# Side-chain requirements for a nanobody against a Verrucomicrobiota DhaL domain

A protein surface that mixes hydrophobic helix faces with polar loops sets a binder two tasks: to cover nonpolar side chains closely, and to replace the hydrogen bonds that buried polar groups lose to water. The site considered here is such a surface, on a DhaL domain-containing protein from Verrucomicrobiota, and the binder is a 115-residue nanobody. All structures and binding effects below are inferred by computation, not measured.

Target sequence: MNLNLENLKKMFSAATAEISARENELSALDAVCGDGDHGSAVKGAMRAANDAVSKASNLKDAFFDAGFAAMSHSNGSTSTLFGSFFMGISDGIKAGAQELGGEELETAFESGLSSLRSNTKADVGDKTLMDALVPAVAAMRGSKSVESAFSAAAEAAEKGAKSTECLAAKFGRAKNLGEKSVGSLDAGAVSISIIFREFEKALKE

Starting nanobody sequence: QLQLVESGGGLVQAGGSMRLSCAASRNIAGMLMGWHRQAPGKQRELVAKIYQTRTKYADSVKGRFTISRDNTKNTVYLQMNSLKVEDTAVYYCAADDLEWFEEYWGQGTQVTVSS

Here is the predicted structure of the unmutated complex.
Amino acid sequence: MNLNLENLKKMFSAATAEISARENELSALDAVCGDGDHGSAVKGAMRAANDAVSKASNLKDAFFDAGFAAMSHSNGSTSTLFGSFFMGISDGIKAGAQELGGEELETAFESGLSSLRSNTKADVGDKTLMDALVPAVAAMRGSKSVESAFSAAAEAAEKGAKSTECLAAKFGRAKNLGEKSVGSLDAGAVSISIIFREFEKALKE
Amino acid sequence: QLQLVESGGGLVQAGGSMRLSCAASRNIAGMLMGWHRQAPGKQRELVAKIYQTRTKYADSVKGRFTISRDNTKNTVYLQMNSLKVEDTAVYYCAADDLEWFEEYWGQGTQVTVSS
């Protein structure tokens, strides 16, 4: 199958529902090294993004409006980074496109990652959402179908999120803890892994 | 690392206008900038946000307030028209710096709208 507006709406609805259901888990992860509000922040951002997608009339606008809605919902770098990623995906979609195949999907998600890289120096190893997102987008390369791309991305995002447990934080408030931040999962990376898994699951339905 | 200084607040009569400024100590291009406010006894609330050329407003201020930015002056503005007594609050400038995953807040400027 190709990615179209109908299944994109299902993807955002599913991801929003699961993020909402796991709000307390995500906030508990954040409370170890941060303010303990990640779950509520990402829930609000994803609800805003999902609302924007539900009202969209095409793929390019759906991603752009989802991204801006997410980053505008609350203050916080994680919501803003999610928003920049989705807006960057929009930049990689041709105007008028009704659907994306595997190659177009890869191009779009690489464009999203490129947008983030232009805004932050965070990369794999720094204990941020990038530890899940970078390998997820990389795993989409060479996929022949949309379903296989999201399956590979979800696996890579989960592995990337797991890897943050052993990392010392280099960004955000947690960077002030240094080695004391080791031993917990990064809440942003876990959020990314949830979103990619729910995107993949929604496509199988 | 980033300092934000609000100015332009003060006393104004209902129906009047006022322009707030937020001077940043360094380049704000690429940042998500915004205005928030806090009335006595209430929680801080979003007023307006701007990212690149895109803007968002709280429903209570749509059509009356305009956020803008001048990246050459590292300044964000809030033009407030048709002011109401309920707009009385301390107004705060905020920035999200994606480079370091940091947010910054100004000290706030008091806006008082009298009937």

Each variant is built from, and compared with, the incumbent, meaning the best design so far. Numbering is sequential along each chain and follows no antibody scheme.

## CDR3 and the adjoining target helix

For the binder carrying p.Glu99Leu and p.Phe101Ser, predicted association with the target is strongly disfavored relative to the incumbent. Binder Phe101 normally nests among target Ser77, Leu81, Thr120, Ala122, Thr128, Leu129 and Phe171, while binder Glu99 hydrogen-bonds through its backbone. The variant cannot be placed reliably. Serine probably leaves the pocket underfilled, although the two substitutions are not separated.

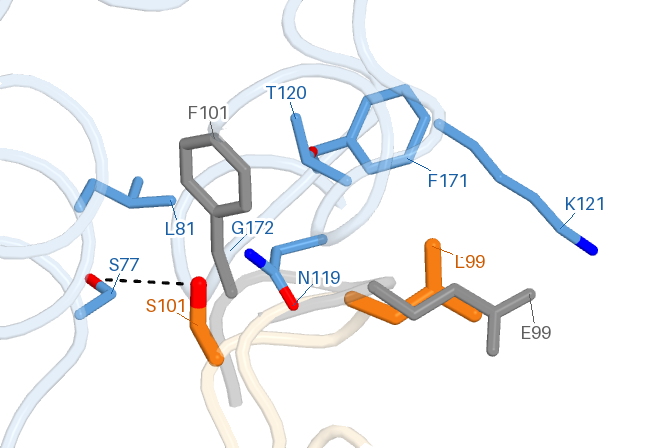
Substitutions p.Phe101Ser and p.Glu99Leu, with old side chains in gray, new ones in orange and target residues, including Leu81, Thr120 and Phe171, in blue. In every panel, a dashed line is a polar contact in that particular model; the text follows the consensus of the predictions, so the two can differ.

The binder is changed by p.Arg54Met and p.Leu98Tyr, and what follows for predicted binding is impairment. In the incumbent, Arg54 lies against target Phe64 and Phe68 and forms a salt bridge with Asp65; binder Leu98 meets target Thr80, Leu81 and Asn119. A rigid aromatic ring may fit poorly there, but without a dependable model of the complex the cause stays open.

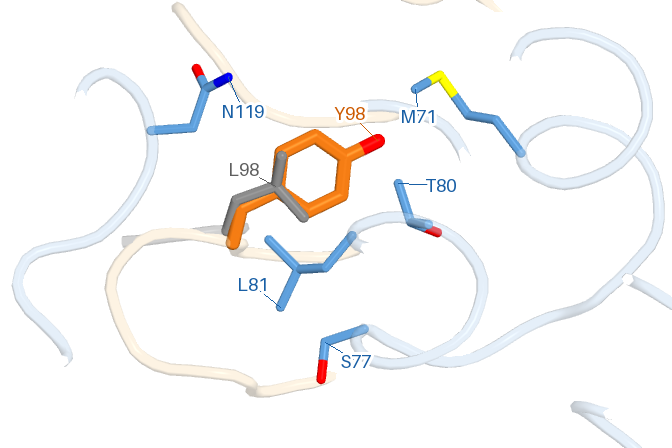
Substitution p.Leu98Tyr beside target Met71, Thr80, Leu81 and Asn119.

Once p.Leu98Met is made, the modelled interaction with the target is strengthened. Binder Met98 keeps leucine's packing partners and its backbone hydrogen bond to target Thr120, and also reaches target Ser84, although binder Glu99 leaves target Lys121. The longer, unbranched side chain plausibly follows the helix surface more closely. This variant becomes the incumbent.

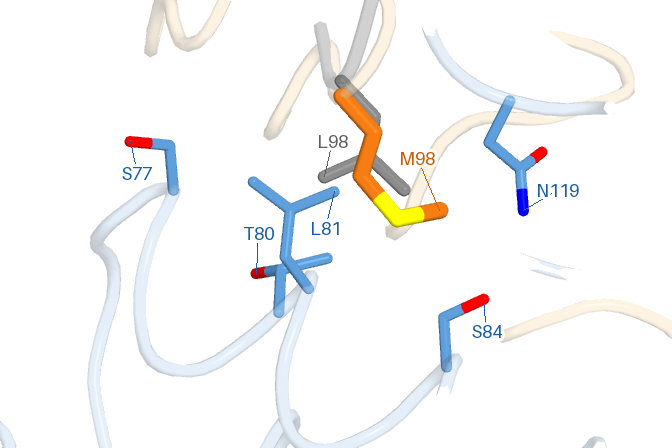
Substitution p.Leu98Met with target Thr80, Leu81, Ser84 and Asn119.

## CDR2 and the hydrophobic helix face

Evaluating p.Tyr51Leu with p.Glu103Asp suggests much poorer predicted binding. Binder Tyr51 spans target Phe68, Met71 and Met87, whereas leucine retains only Met71. Binder Asp103 settles against target Gly76, but the binder loses its Arg54 salt bridge and the Met98 contacts with target Ser84 and Thr120. Reduced coverage of the hydrophobic patch is a likely contributor.

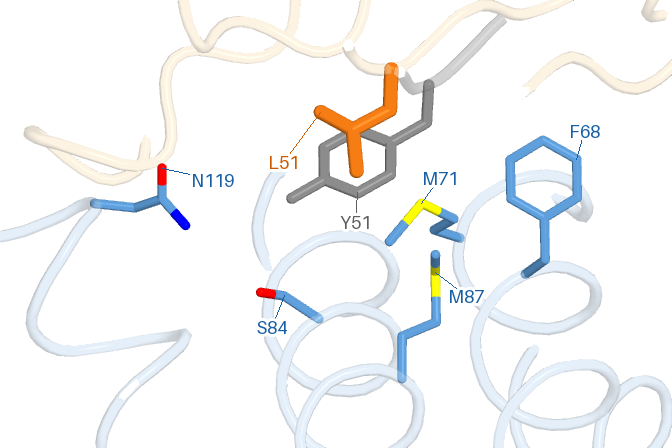
Substitution p.Tyr51Leu with target Phe68, Met71 and Met87.

As far as binding the target goes, p.Lys49Arg with p.Glu99Tyr is predicted to be detrimental. Binder Arg49 trades lysine's hydrogen bond to target Asn75 for one to the Met71 backbone, and binder Tyr99 rests on target Thr120 and Lys121. Meanwhile, binder Tyr51, Arg54 and Met98 lose their links to target Phe68, Asp65 and Thr120, respectively. The larger side chains may unsettle their neighbors.

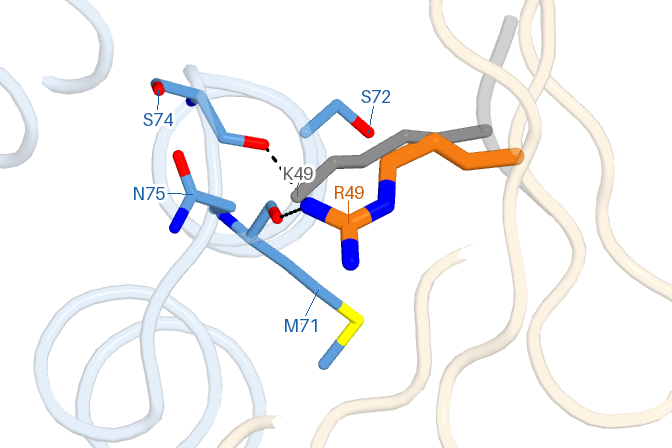
Substitution p.Lys49Arg near target Met71, Ser72, Ser74 and Asn75.

For the binder carrying p.Tyr51Ala alone, computed association is heavily disfavored relative to the incumbent. A methyl group replaces the side chain that covers target Phe68, Met71 and Met87, and no credible bound arrangement emerges. Because the substitution is isolated, it points to binder Tyr51 as an anchor, probably because a broad aromatic ring packs well against methionines.

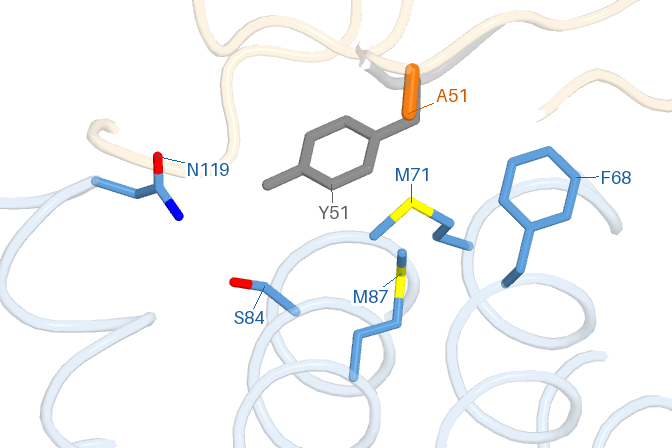
Substitution p.Tyr51Ala, overlaid on the earlier design's pose, with target Phe68, Met71 and Met87.

The binder is changed by p.Tyr51Gly and p.Met98Ile, and the expected consequence is severe impairment of binding. Glycine removes the anchoring side chain entirely, while isoleucine puts a branch near the backbone where methionine extends toward target Ser84. The variant's position on the target is uncertain. Given the alanine result, loss of the tyrosine could suffice as an explanation.

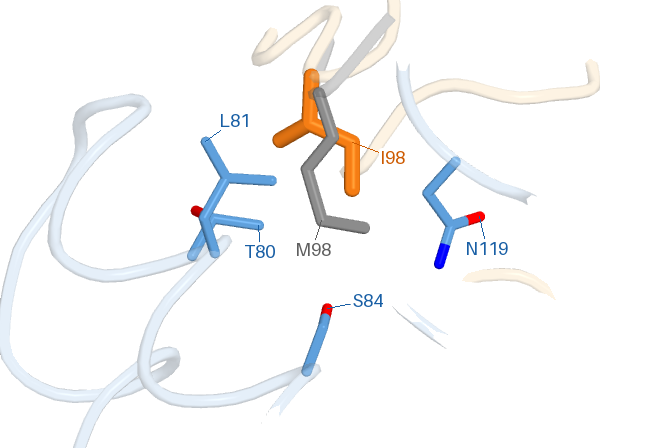
Substitution p.Met98Ile with target Thr80, Leu81, Ser84 and Asn119.

Once p.Arg54His and p.Lys56Tyr are made, the predicted interaction is strengthened. Binder His54 still contacts target Phe64 and Phe68 but gives up the Asp65 salt bridge, and binder Tyr56 takes over lysine's place on target Phe68 and Ser72. Rings may suit this aromatic surface better than flexible cations, enough to offset losses that include the contact between binder Tyr51 and target Phe68. Both substitutions are carried forward, their individual shares unresolved.

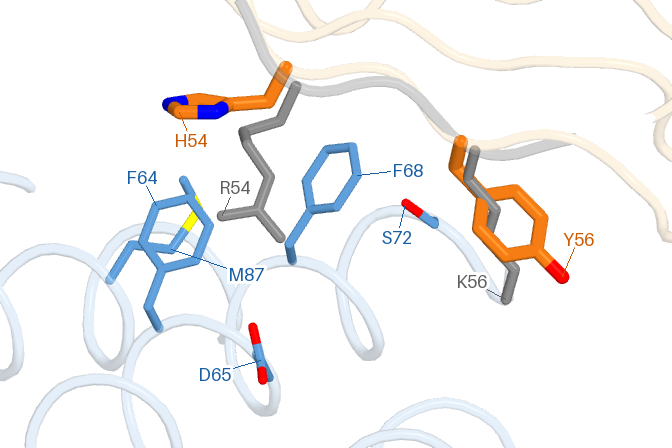
Substitutions p.Arg54His and p.Lys56Tyr with target Phe64, Asp65, Phe68 and Ser72.

## The CDR3 pocket and its polar rim

Assessment of p.Trp100Arg with p.Phe101Ile suggests better computed binding. Binder Arg100 gives up tryptophan's packing against target Phe171 but keeps the main-chain hydrogen bond to Gly172. Binder Ile101 occupies the pocket more compactly, touching target Ser77, Leu81, Thr128 and Phe171, while binder Glu102 and Glu103 gain hydrogen bonds to target Ser77. The pair may let the loop seat more favorably, and both substitutions join the incumbent.

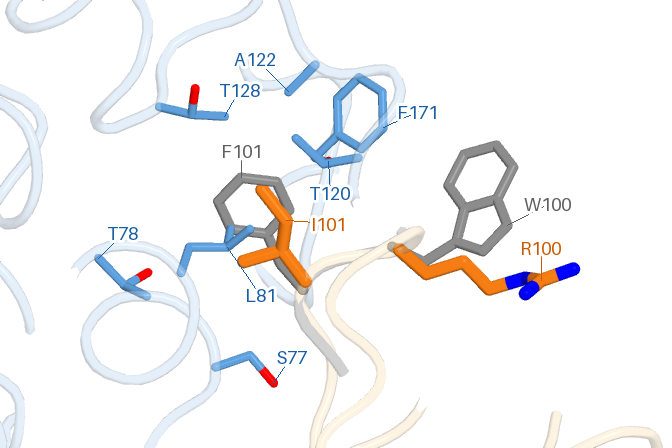
Substitutions p.Phe101Ile and p.Trp100Arg with target Ser77, Leu81, Thr128 and Phe171.

For predicted binding, p.Lys49Val together with p.Glu103Tyr is beneficial. Binder Val49 stays against target Ser72 without lysine's hydrogen bonds to the target backbone. Binder Tyr103 leaves target Ser77, lies over Asn75 and Gly76, and hydrogen-bonds through its own backbone to target Arg173. Binder Leu46 and Asp96 gain contacts with target His73 and Ser77, respectively. Burying less charge may lower the cost of shedding water. Both substitutions are retained.

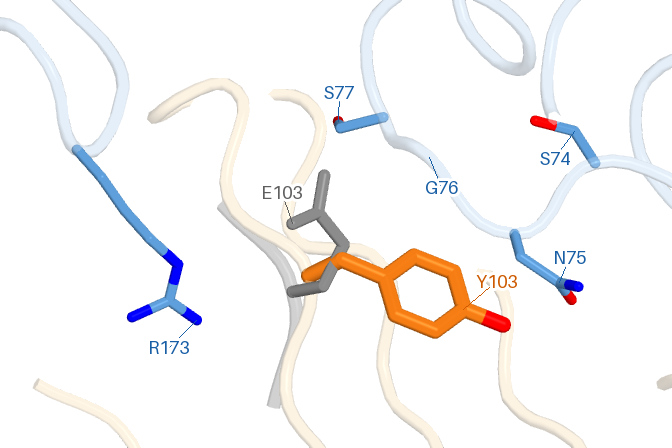
Substitution p.Glu103Tyr with target Asn75, Gly76, Ser77 and Arg173.

## Helix and loop contacts across the binding face

For the binder carrying p.Tyr56Ile and p.Asp97Ser, modelled association is strongly disfavored relative to the incumbent. By this stage, binder Tyr56 both packs against and hydrogen-bonds to target His73; isoleucine keeps only Phe68 and Ser72. Binder residue 97 merely grazes target Ser77 in either form. The lost histidine contact is the visible explanation, although binder Asp97 could also help shape CDR3.

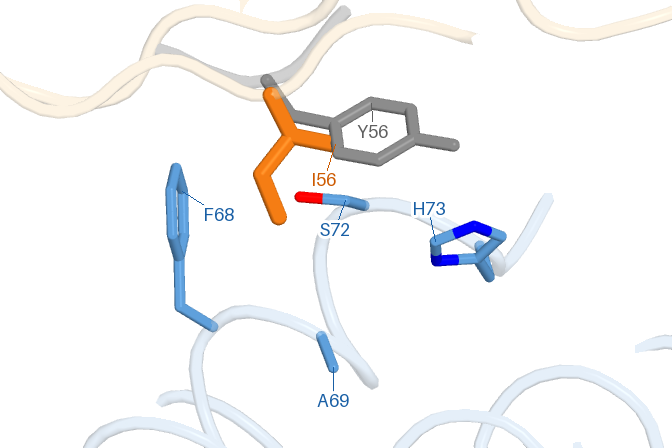
Substitution p.Tyr56Ile with target Phe68, Ala69, Ser72 and His73.

The binder is changed by p.Arg100Leu, with essentially no net effect on predicted binding. Leucine preserves the main-chain hydrogen bond to target Gly172, and binder Glu99 regains contact with target Lys121. That charged and nonpolar residues perform alike suggests this position works mainly through its backbone. The incumbent keeps Arg100.

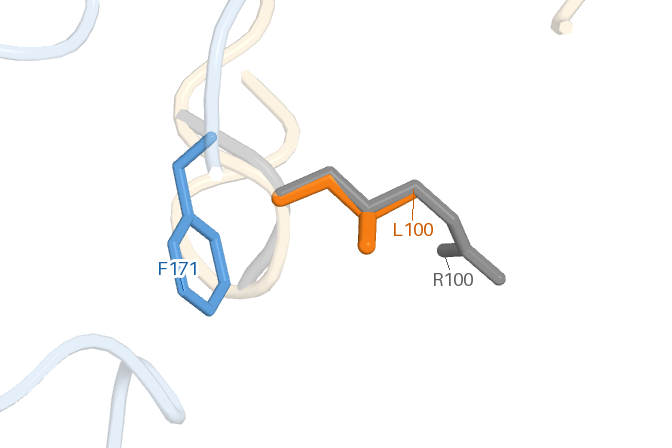
Substitution p.Arg100Leu beside target Phe171.

Once p.Thr55Val and p.Asp96Ile are made, the computed interaction is greatly undermined. Binder Thr55 only skims target Phe68, but binder Asp96 hydrogen-bonds to target Ser77 and Thr80. No trustworthy complex is obtained for the variant. An isoleucine side chain cannot accept those bonds, which makes it the likelier cause, though neither substitution is tested alone.

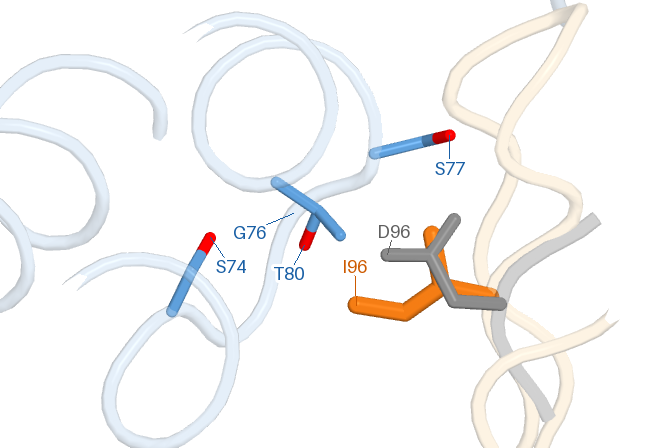
Substitution p.Asp96Ile, overlaid on the earlier design's pose, with target Gly76, Ser77 and Thr80.

Modelling p.His54Arg with p.Met98Thr suggests poorer binding to the target. The restored binder Arg54 contacts target Phe64 and Phe68 without recovering its salt bridge. Binder Thr98 hydrogen-bonds to the target Asn119 backbone but falls short of Met71, which methionine now reaches, and binder Tyr51 loses target Met87. The added polar contact apparently does not repay the thinner hydrophobic packing.

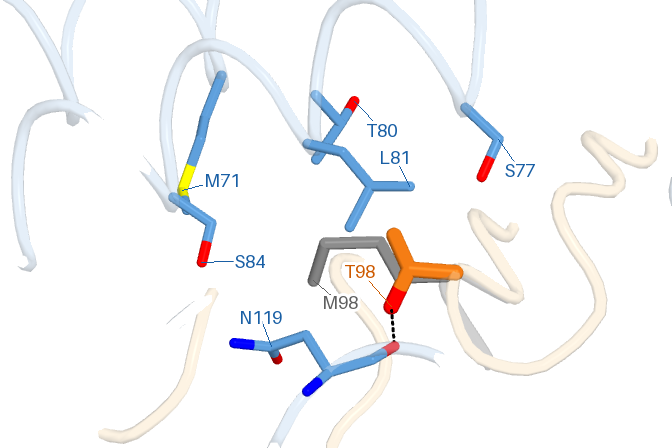
Substitution p.Met98Thr with target Met71, Thr80, Leu81 and Asn119.

As far as predicted binding goes, p.Tyr51Leu with p.Arg100Ile is highly detrimental. The nanobody shifts on the target: its Leu51 meets target Asn119 instead of Met71 and Met87, and its Ile100 loses the hydrogen bond to target Gly172. This agrees with the other replacements of binder Tyr51, although the branched isoleucine may contribute.

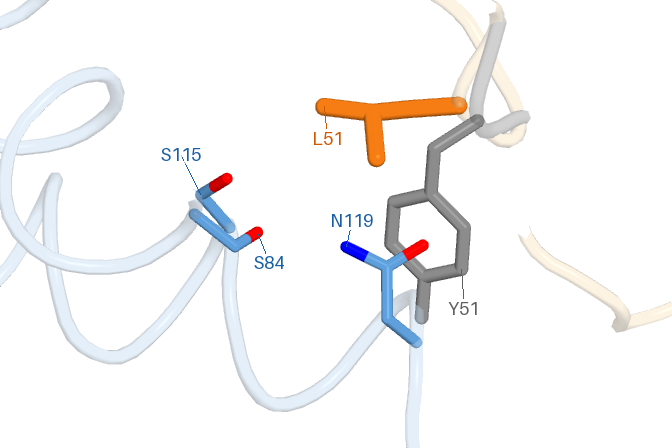
Substitution p.Tyr51Leu, with the old binder overlaid on the new pose, near target Ser84, Ser115 and Asn119.

For the binder carrying p.Tyr56His and p.Tyr103Gly, association is predicted to be disfavored relative to the incumbent. Binder His56 keeps target Phe68 and Ser72 but misses His73. Binder Gly103 loses the packing against target Asn75 and Gly76, along with the backbone bond to Arg173. Both smaller residues give up coverage, and glycine may also loosen the loop.

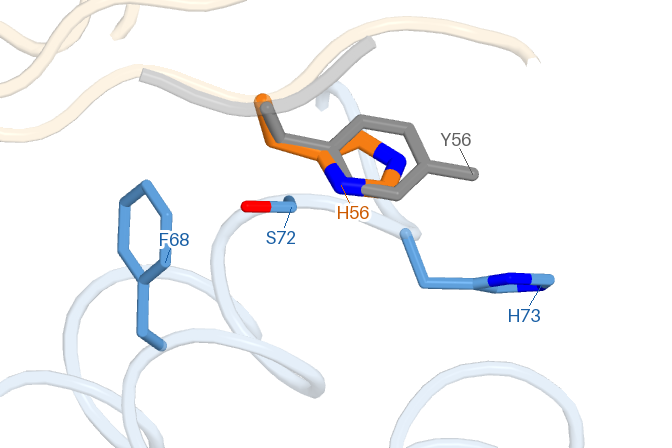
Substitution p.Tyr56His with target Phe68, Ser72 and His73.

The binder is changed by p.Leu32Val and p.Glu102Ser, and computed binding remains about the same. In CDR1, Val32 contacts target Met71 as leucine does. Binder Ser102 forfeits the salt bridge to target Lys175 and binder Tyr103 loses its bond to target Arg173, while the backbone of binder Asp97 gains one to target Ser77. The salt bridge may be worth little, or the changes may offset each other. The incumbent stands.

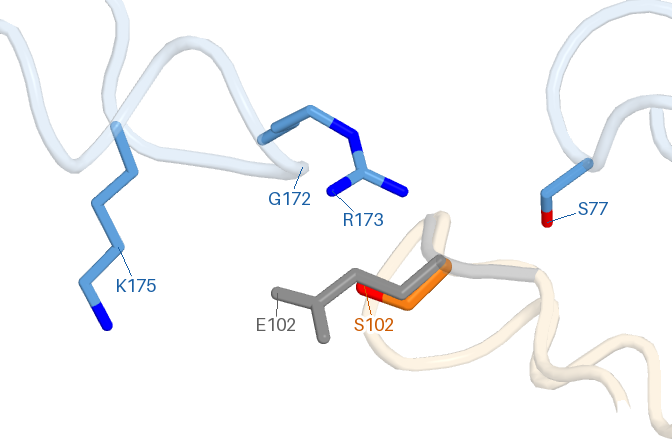
Substitution p.Glu102Ser with target Ser77, Gly172, Arg173 and Lys175.

## The whole interface

The best design carries p.Lys49Val, p.Arg54His, p.Lys56Tyr, p.Leu98Met, p.Trp100Arg, p.Phe101Ile and p.Glu103Tyr. It is predicted to bind far better than the starting nanobody, and its interface is modelled with confidence.

Final nanobody sequence: QLQLVESGGGLVQAGGSMRLSCAASRNIAGMLMGWHRQAPGKQRELVAVIYQTHTYYADSVKGRFTISRDNTKNTVYLQMNSLKVEDTAVYYCAADDMERIEYYWGQGTQVTVSS

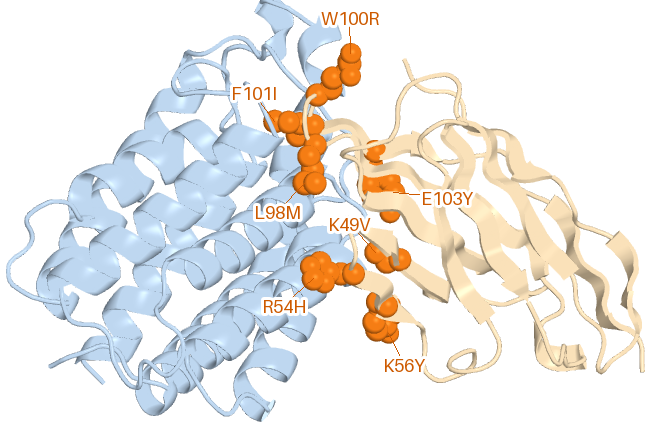
The final complex, with the target in pale blue, the binder in pale orange and side chains that differ from the start as orange spheres.

On the target's helices, the predictions favor broad aromatic and flexible nonpolar side chains. The firmest evidence, from single substitutions, supports binder Tyr51 over target Met71 and Met87, and binder Met98 along target Thr80 and Leu81. Paired substitutions support binder His54 against target Phe64 and Phe68, and binder Tyr56 reaching target His73.

Around the target's loops, the predictions favor a hydrogen-bond acceptor, binder Asp96, facing target Ser77 and Thr80, and a hydrophobic residue such as binder Ile101 between target Leu81 and Phe171. They also favor the uncharged binder pair Val49 and Tyr103, near target Ser72 and Asn75. Binder residues 99 and 100 engage chiefly through their backbones, and the salt bridges to target Asp65 and Lys175 appear dispensable in the combinations examined.

Above all, the predictions disfavor shrinking binder Tyr51. With the caution due to paired substitutions, they also argue against a nonpolar residue at binder position 96, serine at 101, tyrosine or threonine at 98, isoleucine or histidine in place of Tyr56, and glycine at 103.